Side-chain substitutions in a minibinder against a DUF402 protein

The target was a DUF402 domain-containing protein from Actinomycetes: MFAAFGFEALGVVVGDMYFIDPVPLAGQETPERGVRLELRLVDRAEPQGSIYAGIPIAFTRPVWRVDLFGSTESPPGTLDRAHHHPRFDGWEPGPRHFVAELSADPLSWLVDQLANPAAVLARAGVDSDLVTEADKTGLAEAASEIVAVVKRMLDGVRDGELAPAPAEPVAAARTGWL

The starting design was a minibinder of 63 residues: MSDDRRPVEVRTEDGRTIITIHAPPDADEAELASLARLGDNLKAIAREFGNDDVRVEIFFPDR

Predicted starting complex, target first:
């Protein structure tokens, strides 16, 4: 499953997935499964053709990522690899950040994060000139709906509705994506 | 409740993910082209997550 929520200069994407790191960190060598949420910038770039081509609108680079993952060697509903990437360097996610509150109650932690978009954006190092008050208000107002989608996807993963793990590792985006 | 729509909504139909983009009732040709590109962008991001079974629909309000 995949979902997207659009605001003015922000967007949220959510998807269930397998993740296989081709160069895994020590102690994290197994494939993982769960739900990824990303806060992304939304760009309305310069026209790239005639006026009939329209203005490109795109979810661009992630600024914050939440991986509600568990090892595929653990029961499907287990989130023993849950973490986030609080601050991207351009397109680079940086290291995994494990947080006790996230591990203990992922959905409550996520609701609280999305309900405080100013704090999330400040931690992510997003320039305040890139976002509007409507972005922050819209995200906070949508927080419960976004987390309800995350919960439905997590329930699906627990119930075995996620597609089988890939036979080969899929390269994580170590460089810019899209 | 004619305005309960989101710019982008997602549902599952027959095991396929359907991404619905709500067009404004007065969307012009350039805005529709922009929404179509957004649909392609979201489909590409879904593929990064490993979801290749995605359909994008542009929904026009009944006005």
């Amino acid at each position: 499953m995949f979902a997207a929520f659009g605001f003015e200069a922000l967007g949220v994407v959510v998807g269930d997935m397998y993740f296989i790191d081709p160069v895994p960190l020590a102690g994290q060598e197994t494939p993982e499964r769960g739900v990824r949420l990303e806060l992304r910038l939304v760009d309305r770039a310069e026209p790239q053709g005639s006026i009939y081509a329209g203005i490109p609108i795109a979810f661009t680079r992630p600024v914050w990522r939440v991986d509600l993952f568990g090892s595929t060697e653990s029961p499907p509903g287990t989130l023993d690899r849950a973490h986030h990437h609080p601050r991207f360097d351009g397109w680079e996610p940086g290291p995994r950040h494990f947080v006790a509150e996230l591990s203990a109650d992922p959905l409550s932690w996520l609701v609280d994060q999305l309900a405080n978009p100013a704090a999330v954006l400040a931690r992510a190092g997003v320039d305040s000139d890139l976002v509007t008050e409507a972005d922050k208000t819209g995200l906070a107002e949508a927080a419960s709906e976004i987390v309800a989608v995350v919960k439905r996807m997590l329930d699906g993963v627990r119930d075995g509705e996620l597609a089988p793990a890939p036979a080969e590792p899929v390269a994580a985006a170590r460089t810019g994506w899209l | 409740m004619s305005d309960d729509r989101r710019p982008v909504e997602v549902r599952t139909e027959d095991g396929r993910t359907i991404i619905t983009i709500h067009a404004p009732p007065d969307a012009d040709e350039a805005e529709l082209a922009s929404l179509a590109r957004l649909g392609d962008n979201l489909k590409a991001i879904a593929r990064e997550f490993g979801n290749d079974d995605v359909r994008v629909e542009i929904f026009f309000p009944d006005r």

The site combined a largely hydrophobic strand surface, including target F2, A4, V13 and F59, with a loop around target I55. The binder laid its first helix across this surface, from S34 at the loop to F49 at the far end, and its first strand ran past target A4. Every structure and outcome here came from prediction, and nothing was measured. Each variant was made from the best design so far, the incumbent, and compared with it.

The first variant, V8F with N41Q, was inferior by the score. Binder V8 had rested on target A4, while binder N41 had hydrogen-bonded to the backbone of target F59. Both replacements were larger and may have fitted poorly, but the complex could not be modelled with confidence, and neither could be singled out.

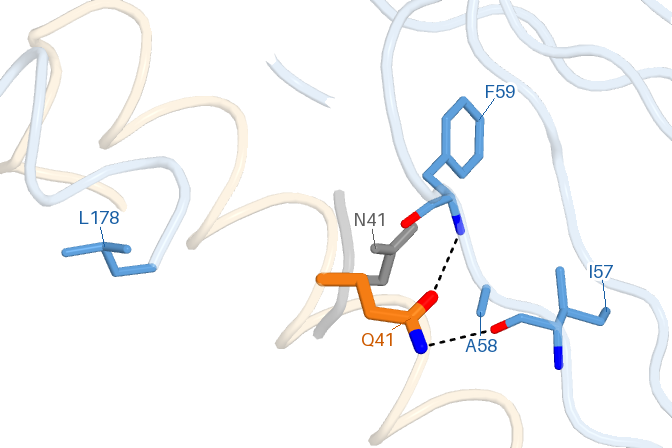
Binder N41Q near target I57, A58 and F59, with the old side chain gray, the new one orange and the target's residues blue. Dashes in these pictures mark polar contacts in a single prediction; the text follows the consensus of the predictions, so the two can differ.

A30R with L42D was far inferior by the score. Binder A30 had only grazed the target loop, whereas binder L42 had packed against target A4 and F59. No reliable arrangement emerged. Burying a carboxylate against nonpolar groups is costly, which made the aspartate a plausible cause, although the arginine may have contributed.

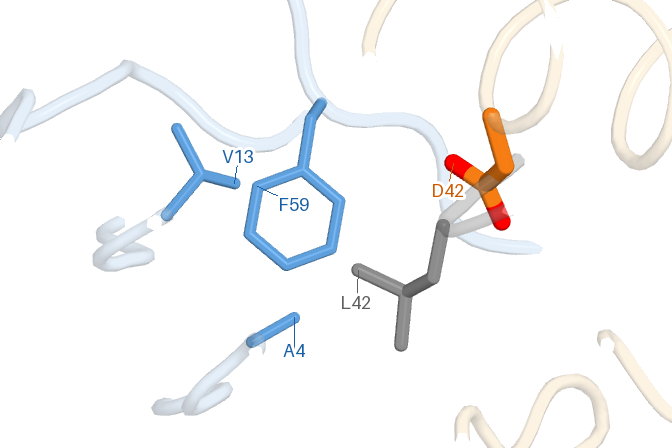
Binder L42D beside target A4, V13 and F59.

Next came I45F and F49Y, a pair that scored as far inferior. Binder I45 had sat among target F2, V13, R40 and F59, and binder F49 had occupied a pocket lined by target F2, V13 through G15, M17, R36 and E38. Enlarging both neighbours may have crowded this region, though the new placement was too uncertain to tell.

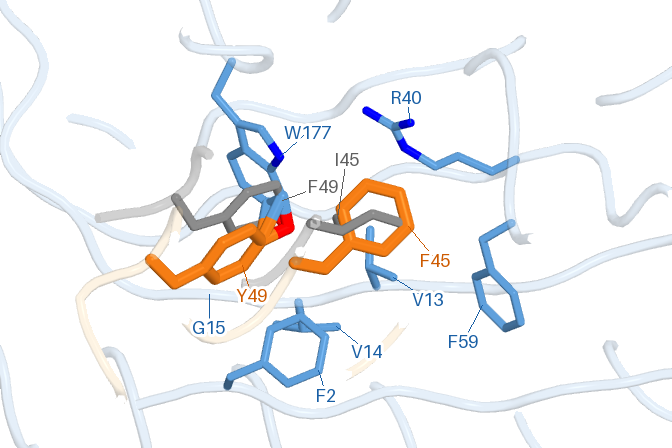
Binder I45F and F49Y among target F2, V13, R40 and F59.

P7L with I45L was far superior by the score and became the incumbent. Binder P7 had made no steady contact; now binder L7 and V8 both formed backbone hydrogen bonds with target G6, and binder R6 and V8 gained packing on target F7 and F5, respectively. Proline lacks an amide hydrogen and restricts the backbone, so its removal probably let the strands pair. Binder L45 kept contact with target F2 and F59, and its share of the gain was not isolated.

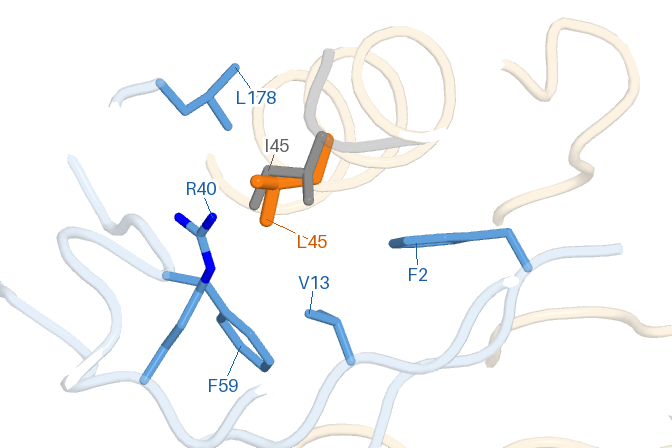
Binder I45L with target F2, V13, R40 and F59.

Combining R5S with F49E gave an inferior design. Binder position 5 loosened its contact with target A134. At binder position 49, glutamate still reached target F2 and M17, but it lost much of the ring's packing and sat near target E38. Poorer filling and repulsion between the two acids were likely costs.

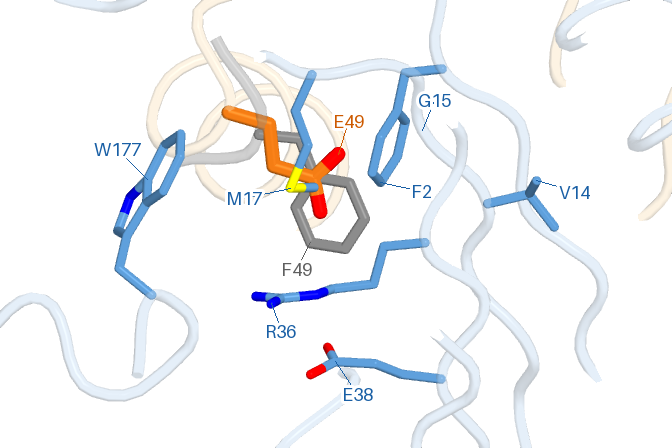
Binder F49E near target F2, M17, E38 and W177.

The score rated L7D with F49Y far inferior. Binder Y49 retained most of the pocket contacts and hydrogen-bonded to target E38. Binder positions 7 and 8, however, both lost their backbone bonds to target G6. Aspartate is a poor strand former, so disrupted pairing seemed the likelier explanation.

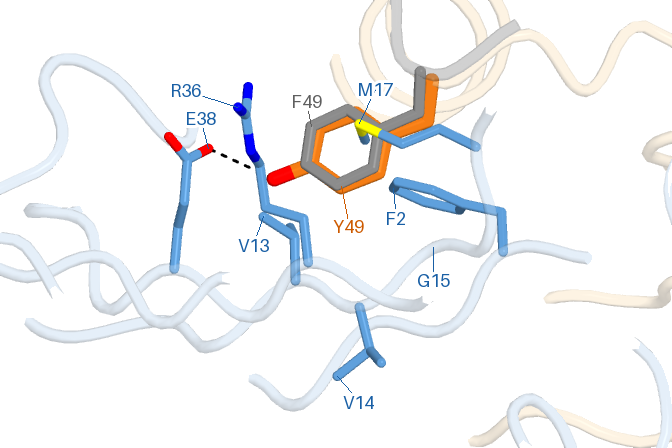
Binder F49Y among target F2, V13, M17, R36 and E38.

R5E together with L7P was also far inferior. Binder E5 made no steady contact, and with proline back at binder position 7, the backbone bonds to target G6 disappeared. Binder L45 was still present, which suggested that the earlier gain had depended on position 7, although the new charge at position 5 clouded the comparison.

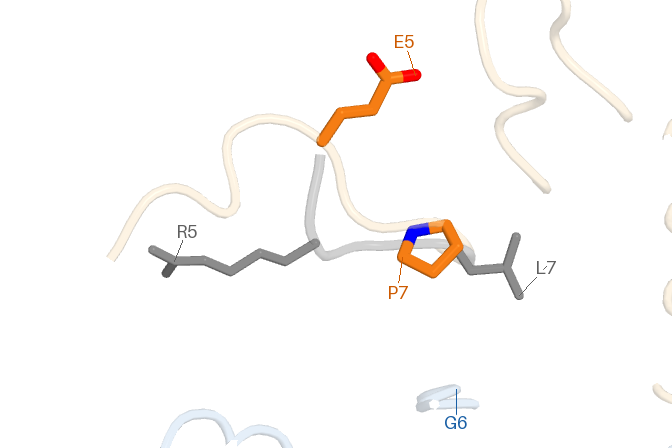
Binder R5E and L7P with target G6, the old binder superimposed on the new pose.

The variant carrying T12V and N41Y proved far inferior by the score. Binder V12 picked up target M1, and binder Y41 packed on target F59 while keeping the bond to its backbone. Elsewhere, binder V8 lost target F59, and binder I19 lost target A3 and A4. The bulky ring may have displaced the binder's strands, a reminder to look beyond the substituted residue.

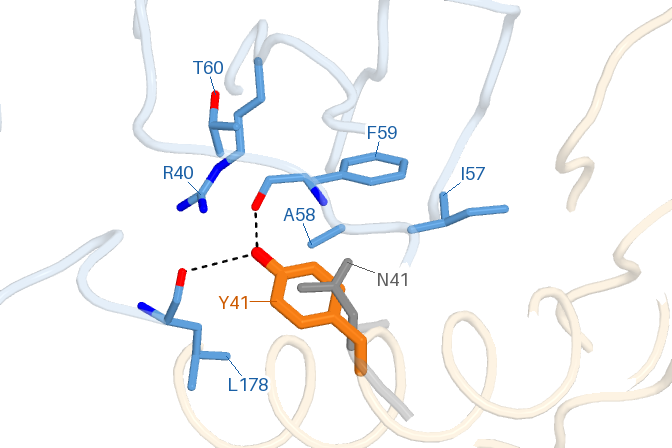
Binder N41Y beside target R40, A58, F59 and T60.

R6L with F49Q was far inferior to the incumbent. These substitutions removed the arginine that had formed a salt bridge with target E145 and the ring that had filled the pocket by target F2. The prediction gave no trustworthy complex, perhaps because both anchors were removed at once.

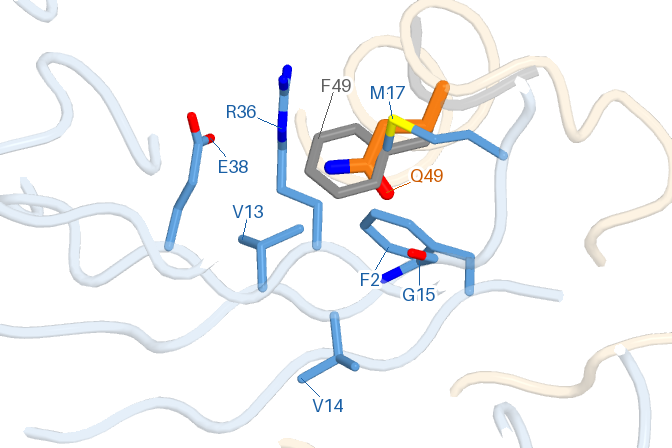
Binder F49Q with target F2, V13, M17 and E38.

N41L with F49W was about level by the score, and the incumbent stayed. Binder W49 contacted the same pocket residues as phenylalanine, suggesting room for a larger aromatic group. Binder L41 still touched target A58 but could not hydrogen-bond to target F59. Either that bond was dispensable or gains elsewhere, such as binder N51 bonding to the backbone of target D16, offset its loss.

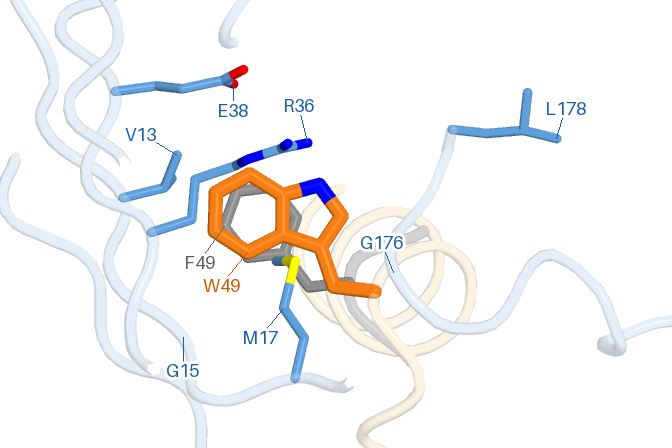
Binder F49W among target V13, G15, M17, R36 and E38.

Pairing L38R with N41V produced a far inferior result. Binder L38 had lain on target I57 and F59, a hydrophobic patch poorly suited to a charge. Valine, for its part, could not reproduce the asparagine's hydrogen bond and is a weak helix former. Both explanations remained tentative, since the binder could not be placed reliably.

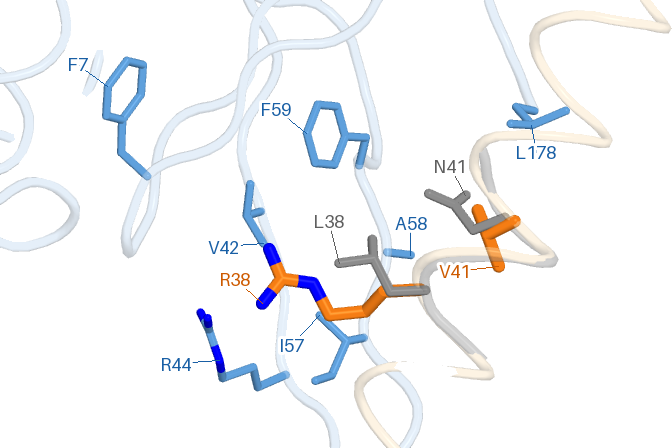
Binder L38R and N41V near target I57, A58 and F59, the variant superimposed on the earlier design's pose.

T17Q and E48D left the score essentially unchanged and were not kept. Binder position 17 traded target A3 for M1, and binder position 48, previously only skimming target R40, now touched target L178. These looked like peripheral contacts that could be exchanged at little cost.

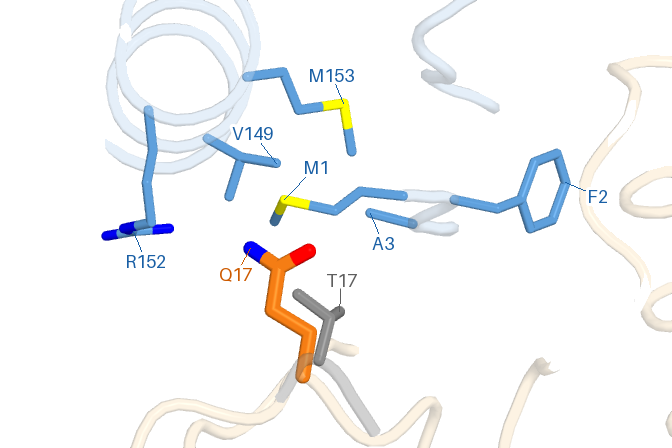
Binder T17Q near target M1, F2 and A3.

A30R with A46L came out far inferior. In the incumbent, binder A30 had packed on target I51 and binder A46 on target F2. Alanine lets a helix approach closely, so either larger side chain might have held it away, but there was no dependable structure to confirm this.

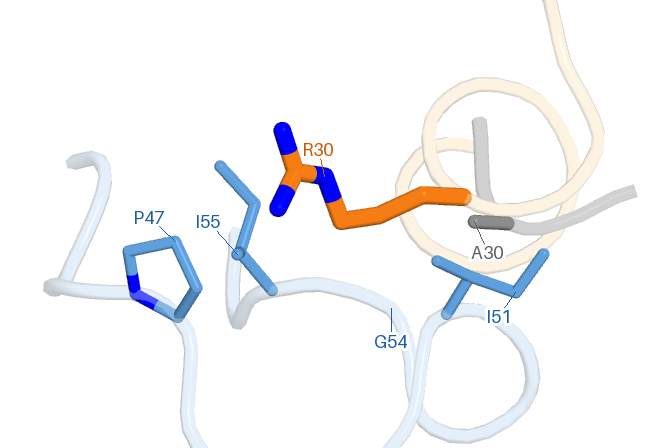
Binder A30R beside target P47, I51, G54 and I55.

A33Y with R37M scored on a par with the incumbent, which was retained. Binder Y33 gained packing on target Y52. Binder M37 kept target P56 but lost the arginine's hydrogen bond to the backbone of target A53. New packing may have balanced the lost polar contact.

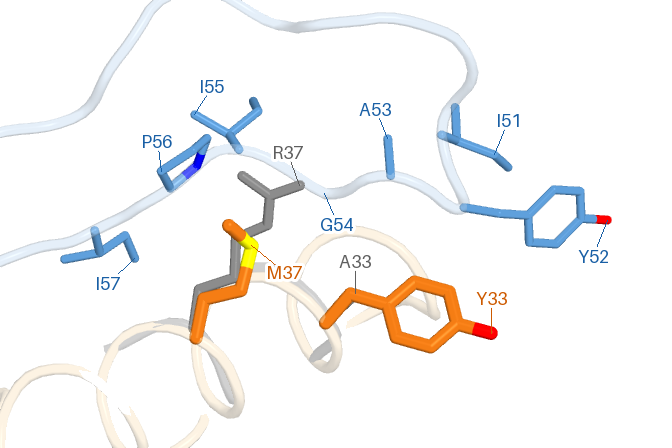
Binder A33Y and R37M along target Y52, A53, I55 and P56.

By the score, R5F with L35T was far inferior. Binder position 5 left target A134 and only brushed target F7, while binder position 35 lost its faint contact with target I57. These modest changes did not explain so large a drop. Threonine may have destabilized the binder's own helix.

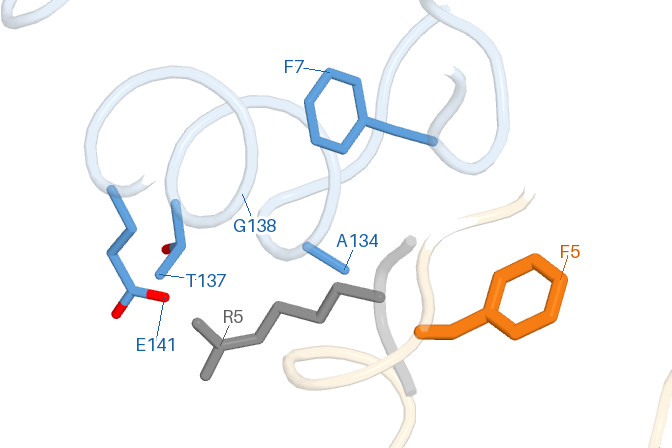
Binder R5F with target F7, A134 and E141.

V8Y with R37H was likewise far inferior. Binder H37 preserved the arginine's contacts, and binder Y8 still packed on target A4, F5, G6 and F59. Yet the backbone bonds from binder positions 7 and 8 to target G6 were gone. The ring probably wedged the strands apart, a reading consistent with the earlier variant containing V8F.

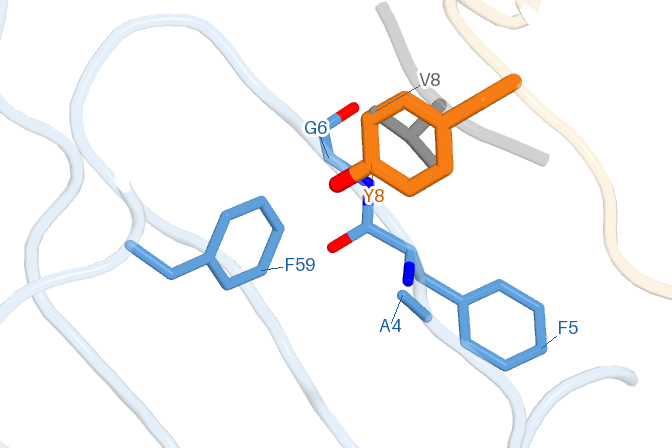
Binder V8Y against target A4, F5, G6 and F59.

L42A with F49W was inferior by the score. Binder W49 again kept the pocket contacts, but binder A42 scarcely reached target F59, on which leucine had packed. Because tryptophan had been tolerated in another pairing, the lost hydrophobic bulk at position 42 was the more probable cause.

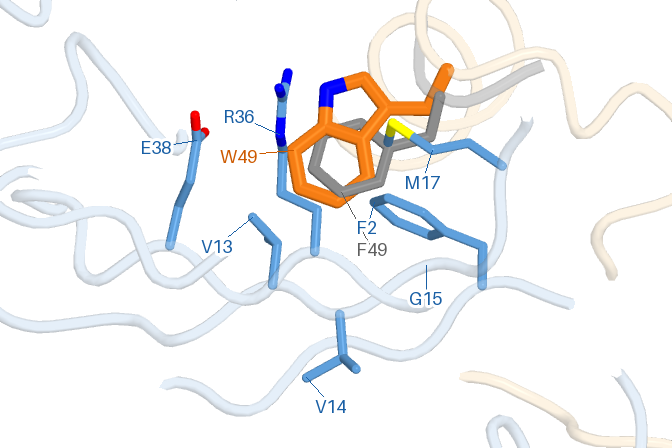
Binder F49W with target F2, V14, M17 and R36.

E9Y with S34R was superior by the score, and both substitutions were kept. Binder E9 had sat near the like charge of target E145; tyrosine removed that pairing while hardly touching the target. Binder R34 retained serine's bond to the backbone of target I55, added one to the backbone of target A45 and packed on target P47. Charge relief, the arginine's longer reach, or both could have produced the gain.

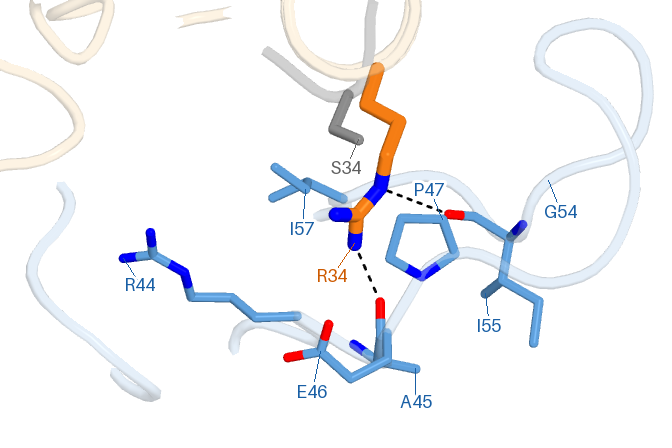
Binder S34R among target A45, P47, I55 and I57.

The best design overall carried P7L, E9Y, S34R and I45L. It was far superior to the start by the score, with a confidently predicted interface, and its sequence was: MSDDRRLVYVRTEDGRTIITIHAPPDADEAELARLARLGDNLKALAREFGNDDVRVEIFFPDR

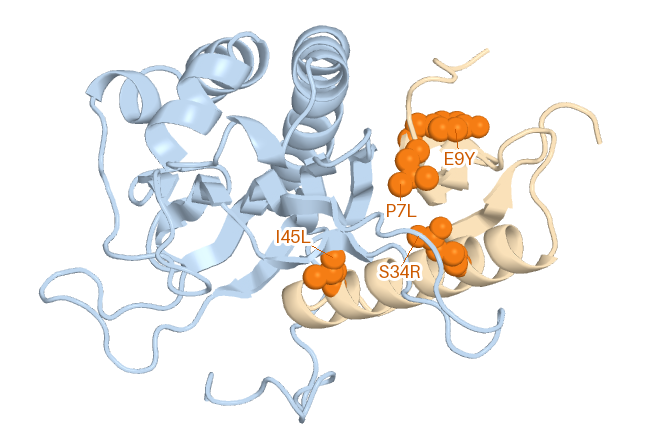
The whole final complex, with the target pale blue, the binder pale orange and the side chains that differ from the start as orange spheres.

For this target, the predictions favored a binder strand that paired with the backbone of target G6. That meant a strand-compatible residue such as leucine at binder position 7 and a compact valine at position 8. Designs with proline or aspartate at 7, or an aromatic ring at 8, were inferior. Nearby, the best design faced target E145 with binder R6 and had no acid at position 9.

Along the binder helix, the predictions favored leucines at 38, 42 and 45 around target F59, small residues at 30 and 46, and an aromatic ring at 49 in the pocket by target F2. Phenylalanine served there and tryptophan appeared tolerable, while tyrosine occurred only in far inferior pairs. Polar side chains suited places where they could reach the target's backbone, as binder R34 and N41 did, and binder positions 17, 33, 37 and 48 seemed more forgiving.

The changes to avoid, by these predictions, were charge or lost bulk on the helix's hydrophobic face and large side chains where the two proteins approached closely. Because substitutions came in pairs, each of these preferences remained an inference about predicted binding.